# Tuning a three-helix minibinder against SoxX

The target is regulatory protein SoxX from Paracoccaceae, or possibly one domain of it: MADPAGGLRLLMIEQSGCSYCVAFNRDIAPIYEKTELGAAAPLFHADLREDMPDGVSLASKPFVTPTFILIGPDGQELSRLTGFPGEDFFWPFVEDMITQAQESLDQSALN

The starting binder has 63 residues: MKRLYRVTLEHGGKEYEVEYDDDILEMMADMMNIDPDDVELIEEKFREHPEDVLQMMRIYGRR

This is the structural model for those sequences.
């Protein structure tokens, strides 16, 4: 029986007036949602100036937008990418974050 | 020709010397919503968030 890929989410912290956030949401987010990465860690959003979504626990308050935070099945932060470093760096960095988290979850399941 | 900036960050009891250019300065200022001419304030924020800044510089800068 296949394990669900389950429980990872990618949180994007954003704010109004954030030009990098606008560019990401226009150019990357629609593509991300169609990828295997997006299936493994669906994208969701919070505003820097608002409360975090219920059940989400961050290691520290972000100071820049956008900030991308990988959230585990229990709602805790696993890793983060602070800022948007451009498309060429975003994809491999986030792929590494998600792959490492999946390997950790798979290792725990084997125990 | 791009100007280079240098800031010393402290994390985990160690000092890290971080070099960055005008492009990174403007990018960081934009993401912080701070005037890029206010380099003093920007670097003050860098010192307040050393772990995050070290990550960003590894990605954007050449370490």
């Amino acid at each position: 029986m296949a394990d669900p890929a389950g429980g990872l989410r990618l949180l994007m912290i954003e704010q109004s007036g954030c030009s990098y956030c606008v560019a990401f949401n226009r150019d990357i987010a629609p593509i991300y949602e169609k990828t295997e990465l997006g299936a493994a860690a669906p994208l969701f959003h919070a505003d820097l100036r608002e409360d975090m979504p219920d059940g989400v626990s961050l290691a520290s308050k972000p100071f820049v937008t956008p900030t991308f935070i990988l959230i585990g099945p229990d709602g805790q932060e696993l890793s983060r990418l602070t800022g948007f470093p451009g498309e060429d760096f975003f994809w491999p960095f986030v792929e590494d974050m998600i792959t490492q988290a999946q390997e950790s979850l798979d290792q725990s399941a084997l125990n | 020709m791009k100007r280079l900036y240098r800031v010393t960050l402290e994390h985990g009891g160690k000092e890290y010397e971080v070099e960055y250019d005008d492009d990174i300065l403007e990018m960081m200022a934009d993401m912080m919503n701070i005037d890029p001419d206010d380099v003093e304030l920007i670097e003050e924020k860098f010192r307040e968030h050393p772990e995050d800044v070290l990550q960003m510089m590894r990605i954007y800068g050449r370490r």

The site on the target combines helical residues (Ser19, Tyr20, Phe89, Phe93), a strand (Arg80 to Thr82) and loops carrying Gln15, Phe63 and Pro85. All structures and binding effects here are computational predictions, with no experimental measurements behind them. Each mutant changes the binder and is compared with the template, the best design so far.

## Met31 to His, Met32 to Phe, His49 to Ile

Do these changes leave affinity intact?

Result: No, predicted affinity drops sharply. In the template, Met31 rests against target Tyr20, Val64 and Gly83 and shares a backbone hydrogen bond with Thr65, while Met32 and His49 touch target Phe63. The mutant cannot be placed confidently, so its contacts are unknown.

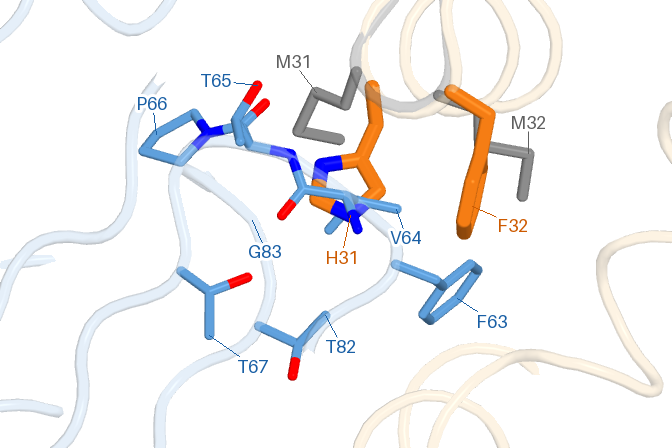
Met31 to His and Met32 to Phe, overlaid on the template's pose near target Phe63, Val64 and Thr65, with old side chains gray, new ones orange and target residues blue. In every panel, a dashed line is a polar contact in that particular model; the text follows the consensus of the predictions, so the two can differ.

## Asp30 to Leu, Met32 to Phe, Tyr60 to Phe

What happens to complex formation?

Result: It is predicted to be disfavoured, and no reliable pose emerges. Leucine cannot make Asp30's side-chain hydrogen bond to target Ser19, which may matter. Positions 32 and 60, previously against target Phe63 and Pro85, could also contribute.

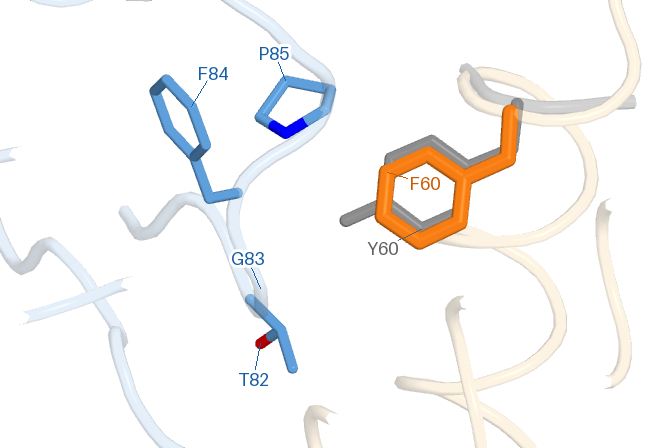
Tyr60 to Phe beside target Phe84 and Pro85.

## His49 to Asn, Val53 to Ala, Gly61 to Asn

What consequence does this have for binding?

Result: Predicted binding becomes stronger, and this becomes the template. Asn49 still touches target Phe63, Ala53 only grazes it, and Asn61 makes no lasting contact. Binder Lys45, Phe46 and Met56 now reach Phe63 too, perhaps because smaller neighbours let the ring settle in.

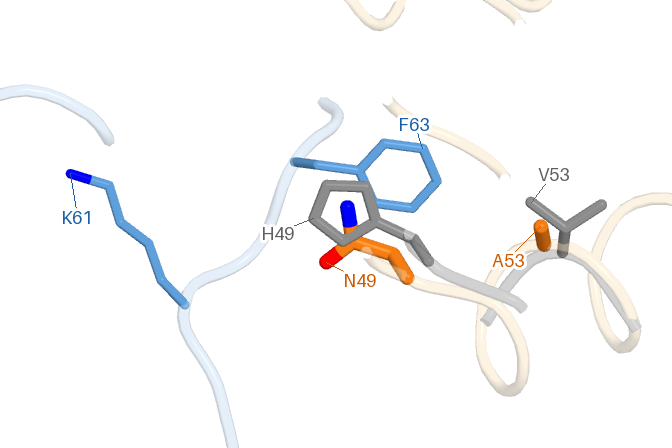
His49 to Asn and Val53 to Ala near target Lys61 and Phe63.

## Asn33 to His, Lys45 to Asn, Pro50 to Ala

Is this mutant likely to gain or lose affinity?

Result: It is predicted to gain, and all three changes are kept. Loop residue Asn33 hardly reached target Gln15, whereas histidine hydrogen-bonds to it and also contacts Gly17 and Cys18. That seems the likeliest benefit, since position 45 still touches target Phe63 and position 50 stays off the interface.

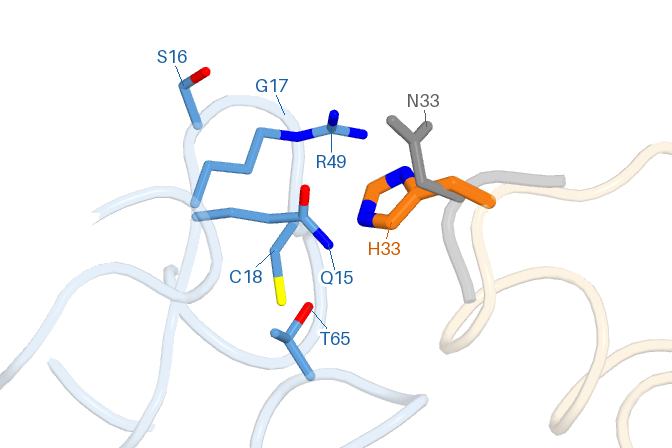
Asn33 to His beside target Gln15, Gly17 and Cys18.

## Asp30 to Tyr, His33 to Thr, Asn49 to Met

What is the verdict?

Result: Strongly detrimental in the prediction, with no dependable pose. The changes replace the hydrogen-bonding partners of target Ser19 and Gln15. Bulky tyrosine and short threonine may be poor substitutes, though Met49 could share the blame.

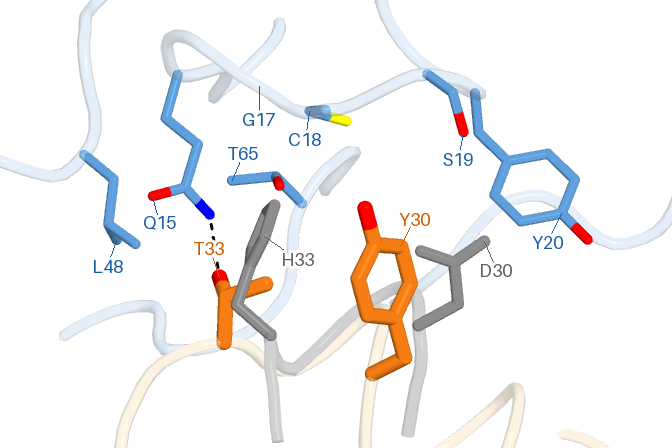
His33 to Thr and Asp30 to Tyr near target Gln15, Ser19 and Tyr20.

## Met31 to Trp, His33 to Leu, Tyr60 to Trp

How does this mutant rank against the template?

Result: Far below it in predicted binding. Trp31 keeps the backbone bond to target Thr65 and reaches Phe84, but Leu33 cannot hydrogen-bond to Gln15. Trp60 gives up tyrosine's contacts with target Phe84 and Pro85, and binder Ile59 leaves Phe89. Larger rings need not mean better packing.

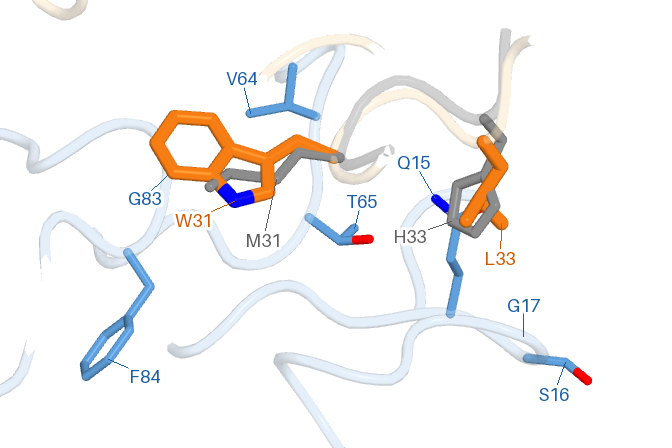
Met31 to Trp and His33 to Leu near target Gln15, Val64 and Phe84.

## Asp30 to Asn, Asn49 to Arg

Does affinity survive these changes?

Result: No, it is predicted to fall steeply, and the pose is uncertain. Asn30 keeps aspartate's shape but removes the charge next to target Ser19. Arg49 puts a long, positive side chain where asparagine met target Phe63. Either could be responsible.

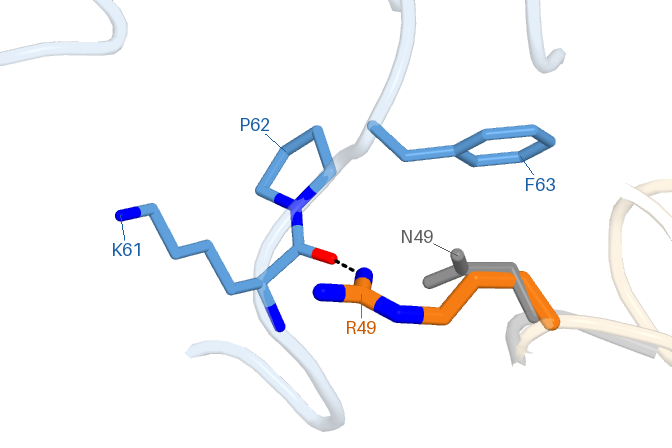
Asn49 to Arg near target Lys61, Pro62 and Phe63.

## Met31 to Phe, Asn49 to Thr, Met56 to Phe

How will complex formation respond?

Result: It is predicted to be strongly disfavoured, with no trustworthy pose. Both methionines touched target Val64, and Met56, in the third helix, also met Phe63 and Thr82. Rigid rings may not fit where flexible chains did, although Thr49 is not tested separately.

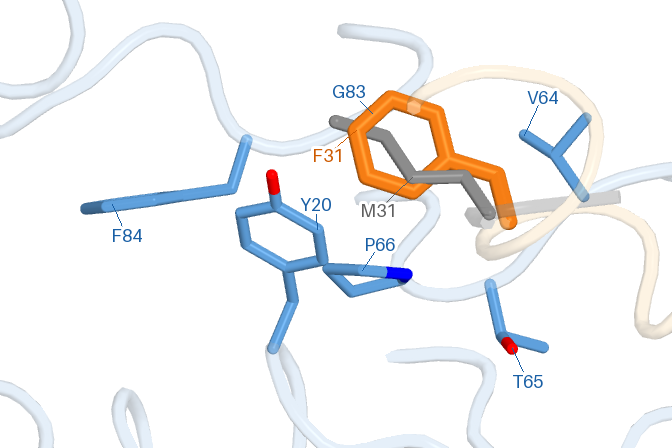
Met31 to Phe near target Tyr20, Val64 and Gly83.

## Asn45 to Lys, Asn49 to Tyr, Ala53 to Val

What does this do to binding?

Result: Predicted binding becomes much weaker. Tyr49 and Val53 both contact target Phe63, but binder residues 45, 46 and 56 lose it, and Met56 also leaves Val64. Despite a new contact from binder Met27 to Tyr20, the added bulk seems to displace useful packing.

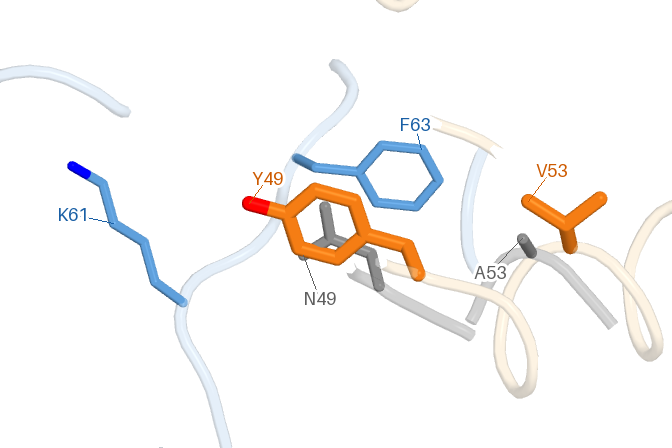
Asn49 to Tyr and Ala53 to Val beside target Lys61 and Phe63.

## Met1 to Pro, Ile59 to Leu, Arg62 to Ala

Should we expect a gain or a loss?

Result: A predicted gain, giving a new template. Leu59 keeps target Pro85 and Phe93 but releases Phe89, which Ala62 now brushes. Binder Gln55 adds a contact with Leu81, and position 1 stays off the interface. The third helix may sit better on this hydrophobic patch.

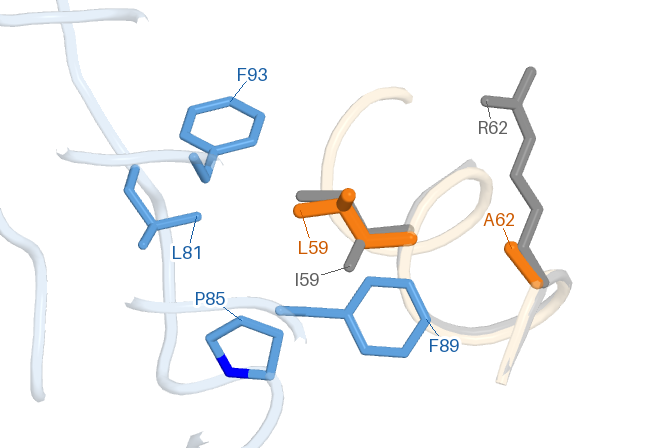
Ile59 to Leu and Arg62 to Ala near target Pro85, Phe89 and Phe93.

## Gln55 to Arg, Tyr60 to Met

How is this pair judged?

Result: Highly detrimental to predicted binding. Gln55 hydrogen-bonded to the backbone of target Arg80 and Thr82, an exposed strand that suits an amide. Arginine loses those bonds and only skims the like-charged Arg80. Met60 keeps target Pro85 but loses Phe84, and binder Asn45 and Phe46 leave Phe63.

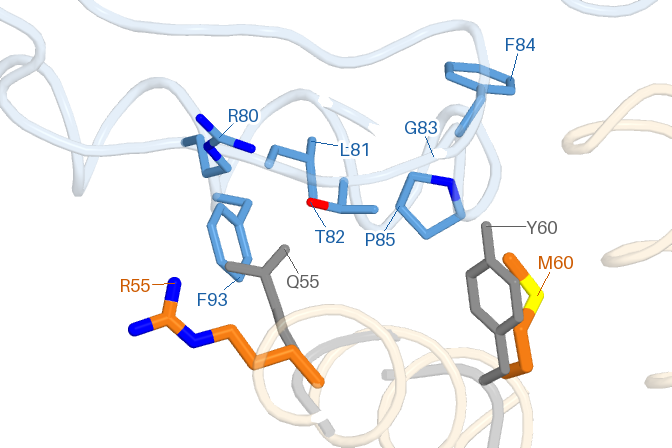
Gln55 to Arg and Tyr60 to Met near target Arg80, Thr82 and Pro85.

## Phe46 to Leu, Tyr60 to Phe

Where does this mutant stand against the template?

Result: Far above it in predicted binding, so both changes carry forward. Leu46, in the second helix, still touches target Phe63, though binder Asn45 and Met56 loosen from it. Phe60 keeps Pro85 but loses tyrosine's packing and backbone hydrogen bond with target Phe84. These contacts do not explain the gain. Phe60 also appeared in an earlier losing mutant, a reminder that accompanying changes matter.

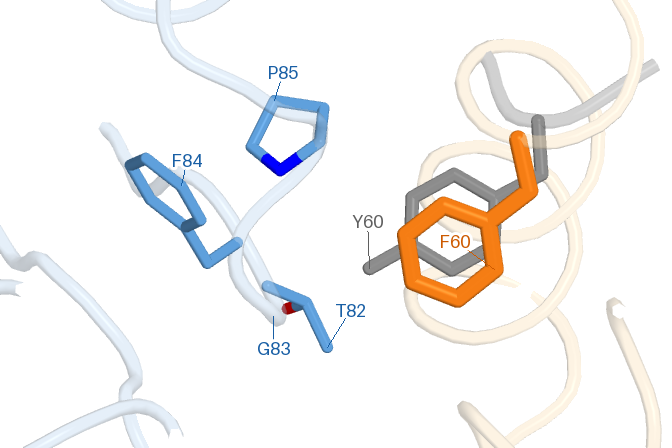
Tyr60 to Phe beside target Gly83, Phe84 and Pro85.

## Asn45 to Lys, Leu59 to Ser, Ala62 to Leu

Is affinity preserved?

Result: No, predicted affinity drops substantially. Ser59 loses target Pro85 and binder Gln55 loses Phe93, although Leu62 adds Phe93 to its Phe89 contact. Position 45 only grazes target Phe63 either way. Small, polar serine probably covers the hydrophobic patch poorly.

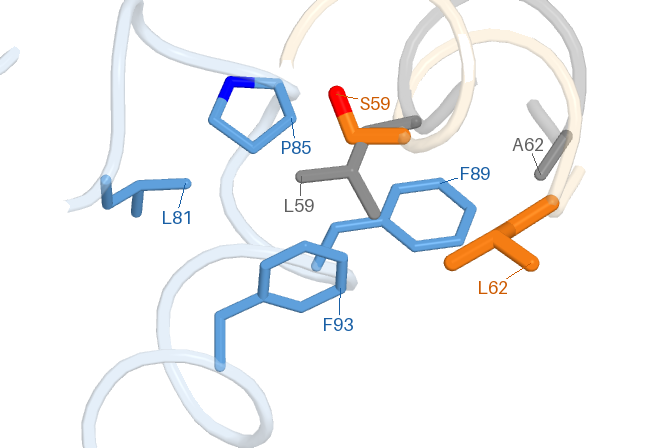
Leu59 to Ser and Ala62 to Leu near target Pro85, Phe89 and Phe93.

## Met31 to Ser, Met32 to Val, Asn49 to Met

What is the outlook for the complex?

Result: Its formation is predicted to be heavily disfavoured, and no clear pose is found. Serine is probably too short to span target Tyr20, Val64 and Phe84 as Met31 did. The other changes both alter side chains that met target Phe63.

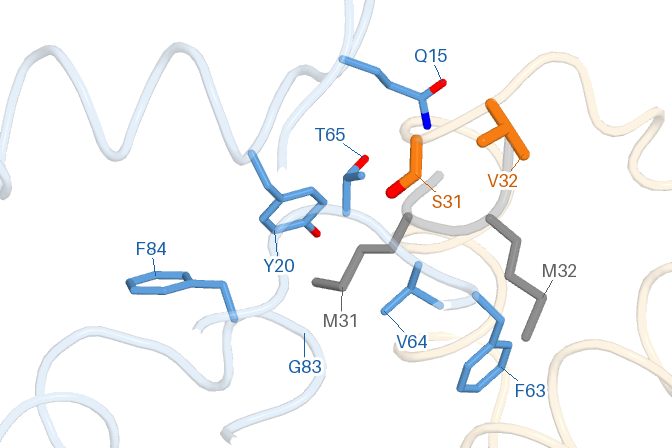
Met31 to Ser and Met32 to Val, overlaid on the template's pose near target Tyr20, Phe63 and Val64.

## Met31 to Lys, Asn49 to Gln, Gln55 to Met

How is binding affected?

Result: It is predicted to weaken greatly, with the pose unresolved. Lys31 brings charge to a largely nonpolar spot, Met55 lacks the amide that bonded to the target strand, and Gln49 lengthens a neighbour of target Phe63. Their effects cannot be separated.

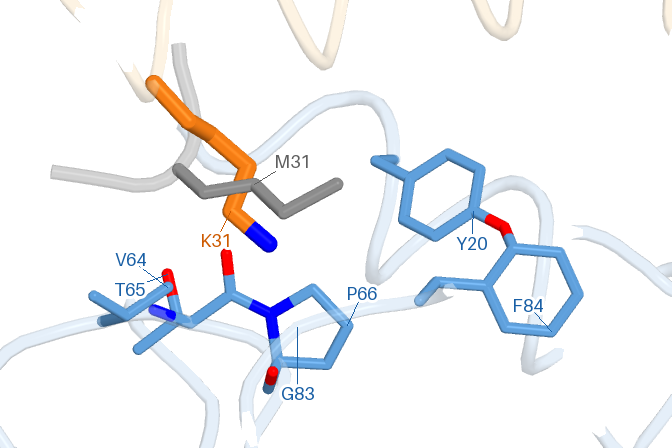
Met31 to Lys near target Tyr20, Val64 and Phe84.

## Leu59 to Met, Arg63 to Trp

Is affinity likely to rise or fall?

Result: A large fall is predicted. Met59 adds target Leu81, but Trp63 loses the terminal arginine's hydrogen bond to the Pro85 backbone and only brushes Phe89. Binder Met31, Gln55 and Met56 also shed contacts, suggesting a wider shift in fit.

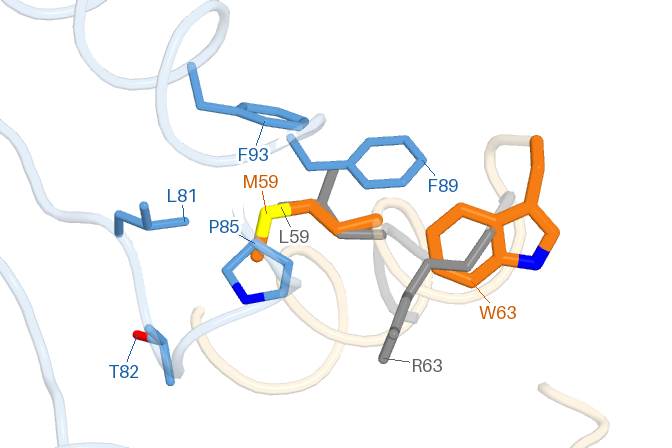
Leu59 to Met and Arg63 to Trp near target Leu81, Pro85 and Phe89.

## What SoxX wants from a binder

The best design is the template reached with Phe46 to Leu and Tyr60 to Phe: PKRLYRVTLEHGGKEYEVEYDDDILEMMADMMHIDPDDVELIEENLRENAEDALQMMRLFNAR

Its predicted binding is far better than the start's, and its interface is modelled confidently.

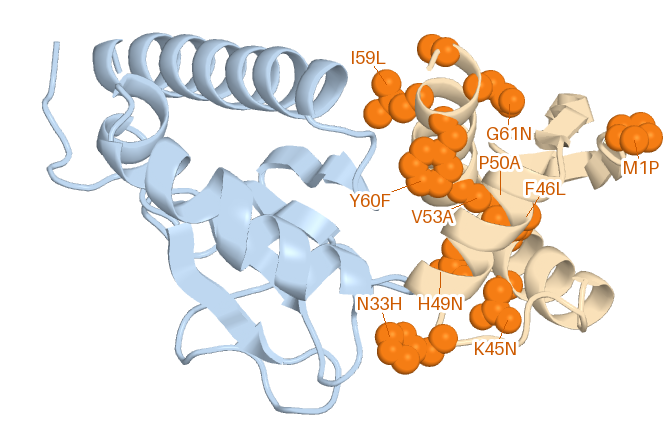
The final complex, with the target pale blue, the binder pale orange and side chains that differ from the start as orange spheres.

Because changes came in groups, preferences at single positions are inferences. The predictions favour flexible, nonpolar Met31 against target Tyr20, Val64 and Phe84, with its backbone bonded to Thr65. Around target Phe63, they favour Met32 and Leu46 alongside compact Asn49 and Ala53. Binder Met56 covers target Val64 and Thr82, while Leu59, Phe60 and Ala62 suit the hydrophobic patch of Pro85, Phe89 and Phe93.

The favoured polar partners are His33 for target Gln15, Gln55 for the strand backbone and Arg63 for the Pro85 backbone. Binder Asp52, never varied, forms a salt bridge with target Arg80. Asp30 also looks worth keeping, although it ends up touching Tyr20 without its Ser19 bond.

The predictions argue against aromatic, polar or charged replacements for Met31, extra bulk at 49 and 53, a small polar residue at 59, and giving up the hydrogen bonds at 33, 55 and 63.